# Reshaping a minibinder against a Pseudomonas ATPase

Our target was a Pseudomonas ATPase of the T2SS/T4P/T4SS family, possibly just one domain of it. The site spanned several strands and the helices and loops around them.

Target sequence: PLASNETWGESITNSVRLDPDILMYGEIRDLESAQGALRGGMTGHLVLSTLHTNNAVAAIPRLIDMGADTSLVTDPTLIVGLINQSLLPTLCRKCRVPARSHISTLDPQLVERLEKMTVLDQVYLTGPGCSLCRDGVNGRVAVAEILLPTHRFMEEIRKNGPSAARQYWVKHMGGITKVAHTLIKINAGLIDPRMAEAVVGPLDFDSYMLDTEPTEAEAHAQ

We began with this 63-residue minibinder: MKRFLRISFKDGSFTIPLDGSLDPEEFQKFLEKLKKIAKEKYGIEIPDDPDVLIIIVKIEEEE

The predicted pose of the binder on its target:
Amino acid sequence: PLASNETWGESITNSVRLDPDILMYGEIRDLESAQGALRGGMTGHLVLSTLHTNNAVAAIPRLIDMGADTSLVTDPTLIVGLINQSLLPTLCRKCRVPARSHISTLDPQLVERLEKMTVLDQVYLTGPGCSLCRDGVNGRVAVAEILLPTHRFMEEIRKNGPSAARQYWVKHMGGITKVAHTLIKINAGLIDPRMAEAVVGPLDFDSYMLDTEPTEAEAHAQ
Amino acid sequence: MKRFLRISFKDGSFTIPLDGSLDPEEFQKFLEKLKKIAKEKYGIEIPDDPDVLIIIVKIEEEE
Repeated sequence: PLASNETWGESITNSVRLDPDILMYGEIRDLESAQGALRGGMTGHLVLSTLHTNNAVAAIPRLIDMGADTSLVTDPTLIVGLINQSLLPTLCRKCRVPARSHISTLDPQLVERLEKMTVLDQVYLTGPGCSLCRDGVNGRVAVAEILLPTHRFMEEIRKNGPSAARQYWVKHMGGITKVAHTLIKINAGLIDPRMAEAVVGPLDFDSYMLDTEPTEAEAHAQ
Repeated sequence: MKRFLRISFKDGSFTIPLDGSLDPEEFQKFLEKLKKIAKEKYGIEIPDDPDVLIIIVKIEEEE
């Protein structure tokens, strides 16, 4: 343990036993279910539950809008993780086709976003299918954003609202948005950008909603 | 100051840095373990594609 005045003196380590004390509160749909989930966490259980929101940060104002106690919902020692994940078909490595050689088949606005946001020579589209796949795809891959709130992040929500907090998360906490994670997989040739946009929205969304540079992971994909 | 959440299983542990720097790929491995435990020991299906999964657990901070 790191309870002494050792090198970890400025670090706080907490442990939760998962084995006997996991609670799954289905979907949080209303104040009653939100209060139940919060109460479960406050009494020492690890609570896993879901909410219908567009992104990880949006879960917090959603809970407040349901009437949940703001001090609890913005407490990073209680709300410890928010994950927004989608599954997308993985391109068949055998029959996928280069996007560059099929540019004329794509919506011109998508081409513009690909030129702006991807390394186009590394981008592939769904092929015609082969003996190794089903209709050009084989399996699924996850794209996700993961928010682990801090005291400073919660202060941003309380003082400046969720949009500012999301910008703080990306800019100062190393946050990777789901769109940014999707771009990494597109640049790896794993996901058809048309299928991606159907699930995660326009690939240049962050350019309009966030004042951000490409992530280090996106940069290394070049 | 760095803060960590250690989640312990009988056969190992997973440590989450609470400063928001966790790589989605690394956290996905943890979620797969958690999904397996939830299903096998508690009969709970965690969706593969939830809108947002929220993790709620009261942790104590020193000082």

Every structure and binding effect here was predicted by a model, and none is an experimental finding. Each design was built on, and compared with, the best design so far.

## I56E and I59P

All told, the I56E, I59P variant was predicted to bind more weakly, and no reliable pose emerged. Binder Ile56 had nestled against target Ala37, Leu38, Leu78 and Ile79, while binder Ile59 made a backbone hydrogen bond to target Thr77. Burying a charge is costly, and proline lacks a backbone NH, so either substitution could have been responsible.

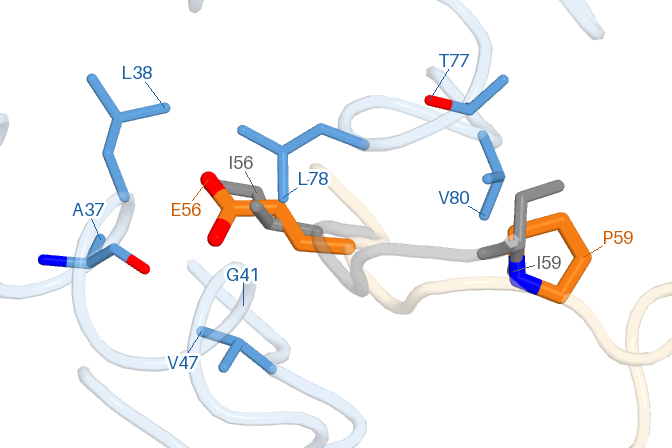
I56E and I59P near target Leu38, Thr77 and Leu78, with old side chains gray, new ones orange and target residues blue. These views use one predicted model apiece and draw its polar contacts as dashes; a bond that most other predictions lack is treated as absent in the text.

## R6Y and V57A

The predicted outcome of R6Y with V57A was no real change in binding. Binder Tyr6 added contacts with target Arg17 and Leu18. Binder Ala57 lost target His45 and Val80 but kept its backbone bond to target Leu78. Gains and losses may have cancelled, and we kept the starting design.

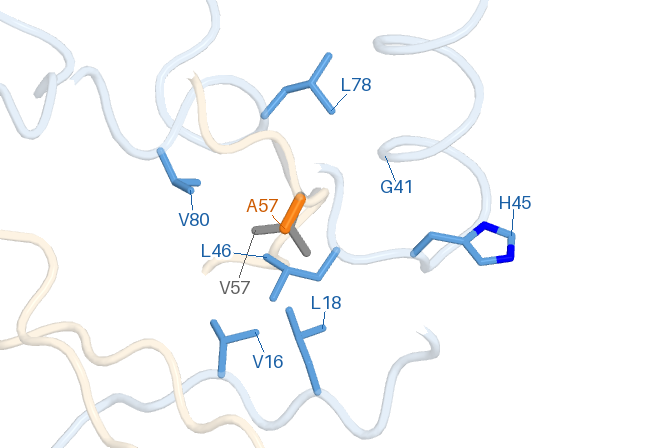
V57A beside target His45, Leu46 and Val80.

## P17A, Y42V and I55Y

For P17A, Y42V and I55Y, the computed verdict was unfavorable, with no dependable pose. Binder Pro17 had only grazed the target, but Tyr42 had rested on target Ile22, and Ile55 on target Leu48, Val80, Gly81 and Ile83. A bulky tyrosine may have crowded that last patch.

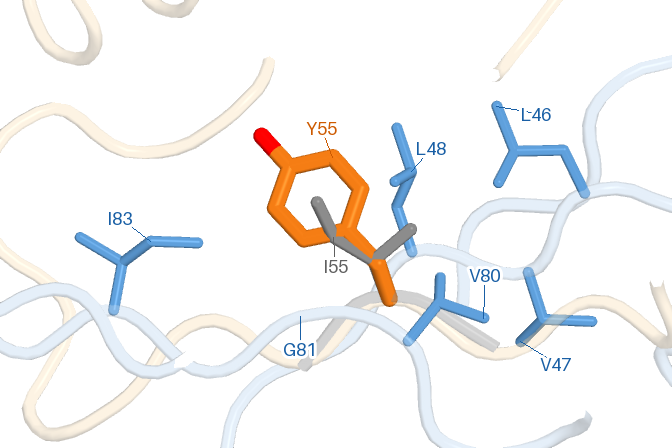
I55Y among target Leu48, Val80 and Ile83.

## M1R, R3Y and D48L

Predicted binding after M1R, R3Y and D48L was weaker. Neither new N-terminal residue held a steady contact, and the binder's first strand lost its backbone bonds to the target. Binder Leu48 gave up aspartate's salt bridge to target Arg140 and its contact with target Leu87. Any of these losses might have mattered.

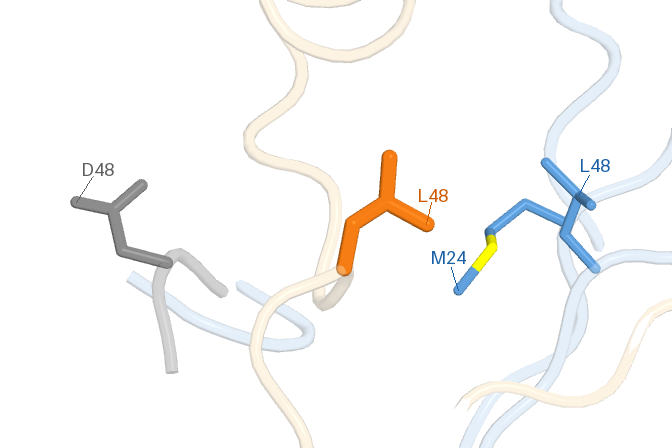
D48L with target Met24 and Leu48, the old binder superimposed on the new pose.

## V52R and I55Q

All told, the V52R, I55Q variant was expected to bind far more weakly, and could not be placed with confidence. Binder Val52 and Ile55 belonged to a strand that hydrogen-bonded to target backbone on both sides, with Val52 against target Ala56 and Leu82. Long polar side chains probably suited this enclosed setting poorly.

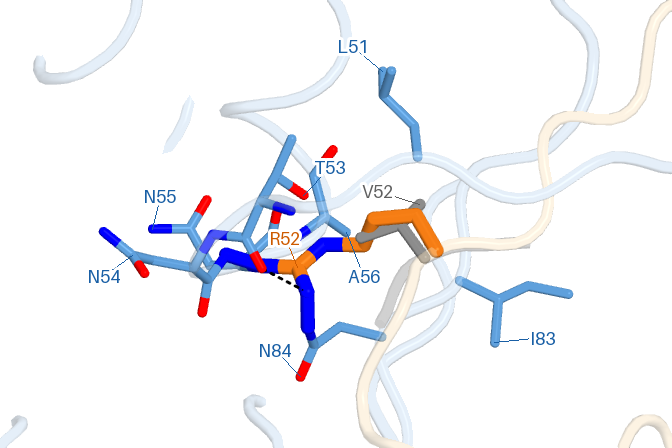
V52R near target Leu51, Thr53, Ala56 and Asn84.

## D19E, I46V and I55L

The modelled outcome of D19E, I46V and I55L was a gain in binding. Binder Leu55 preserved the backbone bonds and stayed against target Leu48, Gly81 and Ile83, while positions 19 and 46 still only brushed the target. Binder Arg3 gained hydrogen bonds to the backbone of target Pro76 and Pro149, although the first strand lost its own backbone bonds to the target. No single substitution could claim the credit, and we carried all three forward.

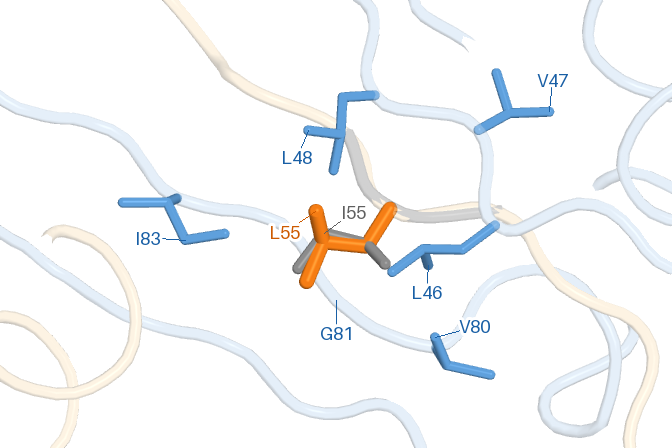
I55L beside target Leu48, Gly81 and Ile83.

## D23L, I54R and V57A

Looking at D23L, I54R and V57A, the predicted verdict was strongly unfavorable, and the pose was uncertain. Binder Asp23 had made no steady contact, and V57A had been tolerated earlier alongside R6Y. Suspicion therefore fell on binder Arg54, which put a charge where isoleucine had met target Leu51, Ile79 and Leu82.

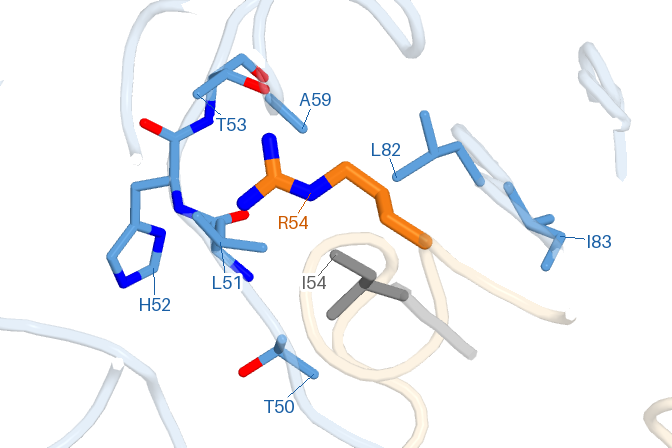
I54R near target Leu51 and Leu82, the variant superimposed on the earlier design's pose.

## F4Q, L5I and F27V

Computed binding after F4Q, L5I and F27V was weaker. Binder position 4 let go of target Trp8, and position 5 traded target Arg17 for Val80. Binder Val27 kept target Ile146 but no longer reached Ile83. Despite new contacts elsewhere, losing the aromatic rings may have hurt.

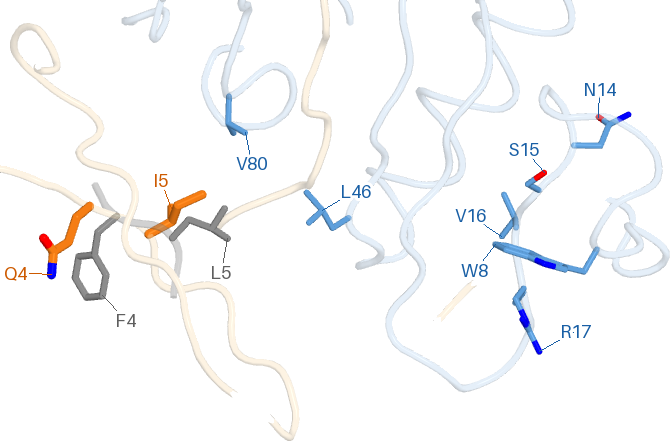
F4Q and L5I near target Trp8, Arg17 and Val80.

## P24E, E25R and I59K

All told, the P24E, E25R, I59K variant was predicted to bind much more weakly, and its pose shifted. Binder Glu24 paired with target Lys185 but lost proline's packing against target Ile176 and His181. Binder Arg25 lost glutamate's bonds to target His181 and Lys185, plausibly because its charge was reversed. Binder Lys59 retained the backbone bond to target Thr77.

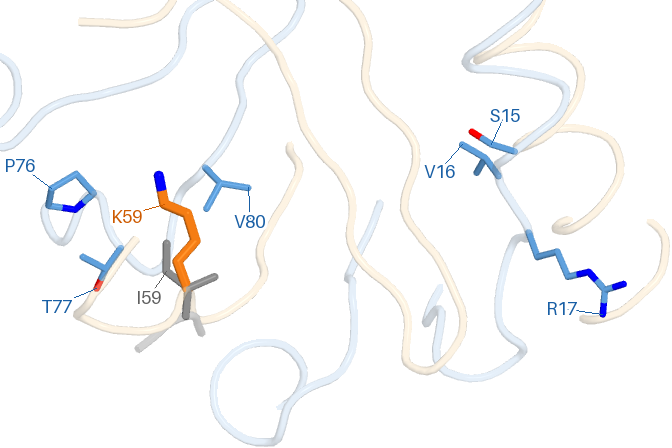
I59K near target Val16, Thr77 and Val80.

## G20E and E25D

The expected outcome of G20E with E25D was a gain in binding. Binder Glu20 lay against target Met173, which glycine had hardly reached. Binder Asp25 kept the hydrogen bond to target His181 and the salt bridge to Lys185, and now also packed against that histidine. The shorter acid may have fitted more snugly, though it was not tested alone. This became the best design so far.

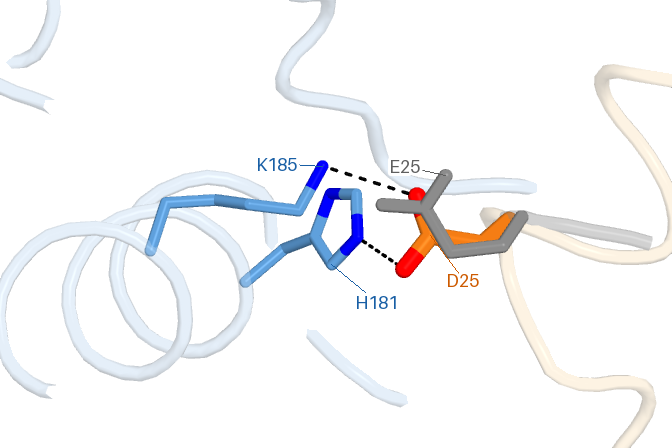
E25D with target His181 and Lys185.

## S21Y, V57F and E61Y

For S21Y, V57F and E61Y, the modelled verdict was unfavorable. Binder Tyr21 found no steady partner, and Phe57 exchanged target Val80 for Gly44. Binder Tyr61 stayed on target Thr77 but lost glutamate's hydrogen bond to target His151, one possible cause of the decline.

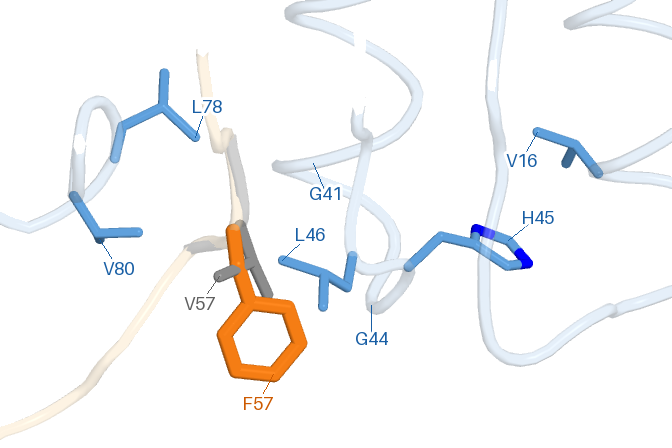
V57F near target Gly44, His45 and Val80.

## F27M, I56M and E61D

Predicted binding after F27M, I56M and E61D was far weaker. Binder Met27 lost target Ile83 and Leu148, and binder Met56 lost target Leu78. Binder Asp61 still bonded to target His151 but left Thr77. Binder Ile54 also lost packing, suggesting that hydrophobic character was insufficient without a matching shape.

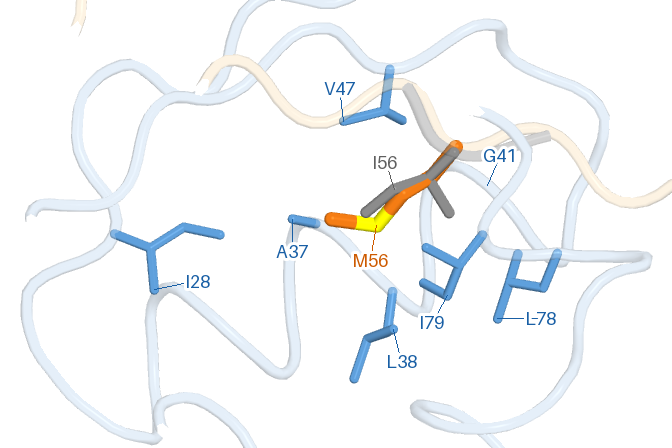
I56M among target Ala37, Leu38, Leu78 and Ile79.

## F4Y and E45D

All told, the F4Y, E45D variant was computed to bind about as well as before. Binder Tyr4 picked up target Ser11, while binder position 45 had no steady contact with either acid. Both seemed peripheral, and neither substitution was kept.

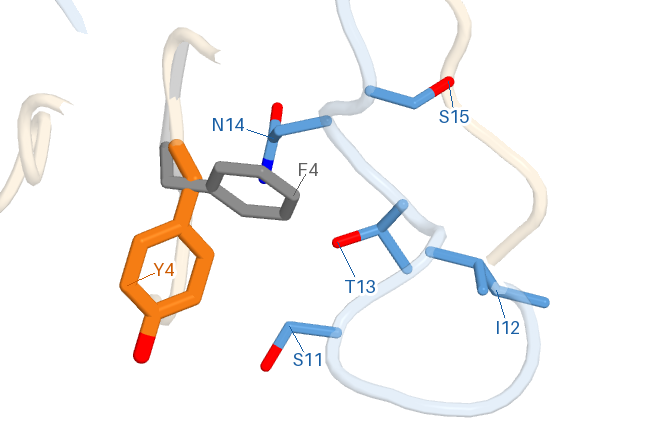
F4Y near target Ser11 and Ile12.

## I54V and L55E

The predicted outcome of I54V with L55E was a large loss of binding, with no trustworthy pose. Valine shortened a binder side chain that had reached target Ile79 and Leu82. Glutamate brought charge to the patch around target Leu48 and Ile83, probably the harsher change.

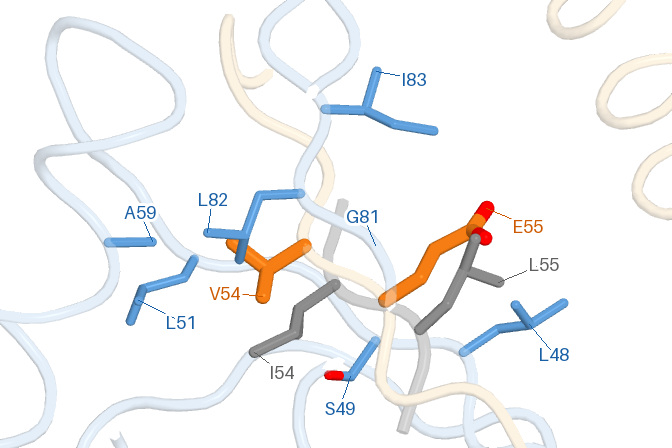
I54V and L55E among target Leu48, Leu82 and Ile83.

## R6K, P24E and D51I

Looking at R6K, P24E and D51I, the computed verdict was strongly unfavorable, again without a reliable pose. Binder Arg6 had lacked steady contacts, but binder Pro24 had sat against target Ile176 and His181, and binder Asp51 had hydrogen-bonded to target His52. Removing either of the latter two could have loosened the complex.

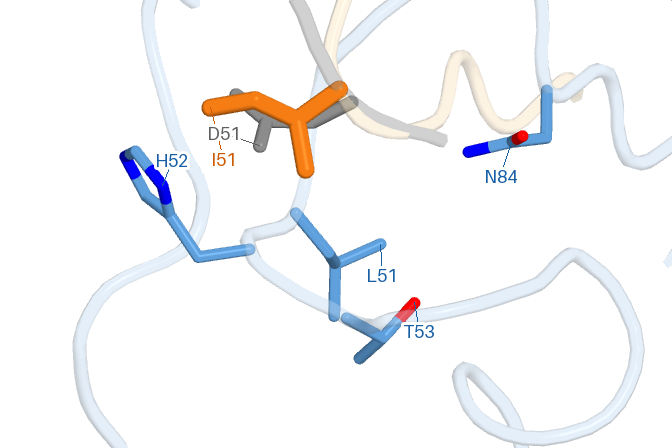
D51I near target His52 and Asn84.

## L22V and Q28L

Predicted binding after L22V and Q28L was stronger. Binder Val22 settled against target Ile146 and Leu148, where leucine had held no steady contact. Binder Leu28 exchanged a hydrogen bond to target Gln85 for packing against Ala144 and Ile146. Together they likely covered this nonpolar patch better, even though binder Asp51 now lay near the like-charged target Glu27. We kept both.

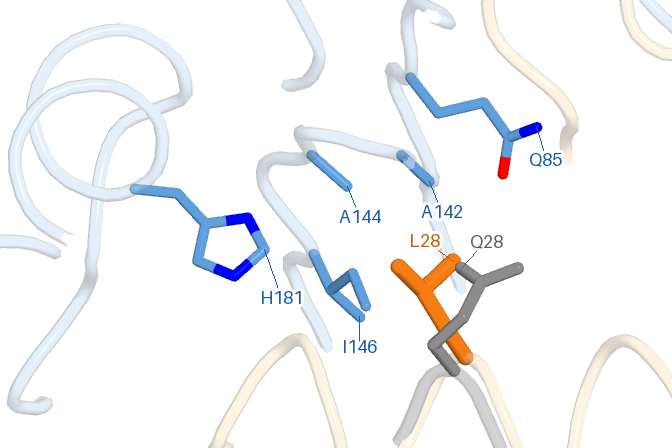
Q28L near target Gln85, Ala144 and Ile146.

## What this target wants from a binder

The best design overall carried D19E, G20E, L22V, E25D, Q28L, I46V and I55L. It had a confidently modelled interface and was predicted to bind far better than the start.

Final sequence: MKRFLRISFKDGSFTIPLEESVDPDEFLKFLEKLKKIAKEKYGIEVPDDPDVLILIVKIEEEE

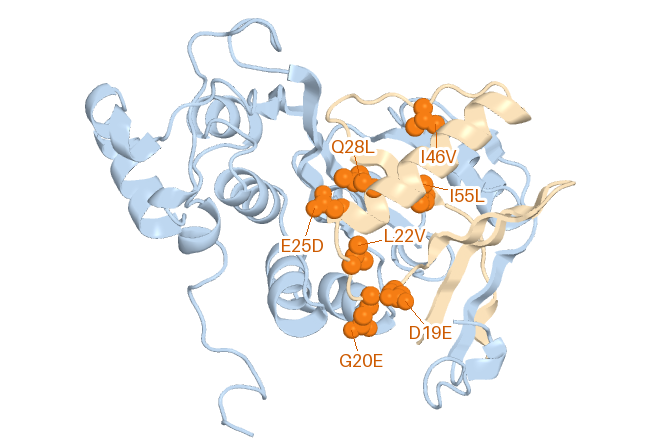
The whole final complex, with the target pale blue, the binder pale orange and side chains that differ from the start as orange spheres.

Because substitutions came in groups, the lessons for single positions are inferences. The predictions favored an extended binder segment from Val52 to Ile59, hydrogen-bonded to target backbone, with aliphatic side chains at 52 through 56: valine, leucine, isoleucine, leucine and isoleucine. They also favored hydrophobic cover around target Ile83, Ala144, Ile146 and Leu148, supplied by binder Val22, Phe27 and Leu28, with binder Pro24 against target Ile176 and His181.

At the polar edges, the favored designs kept acids at binder 25 for target His181 and Lys185, at 51 for target His52, and at 61 for target His151. The predictions argued against charged, polar or bulky replacements in the central strand, proline in its bonded backbone, removing the ring at binder 27, and reversing the charge at binder 25.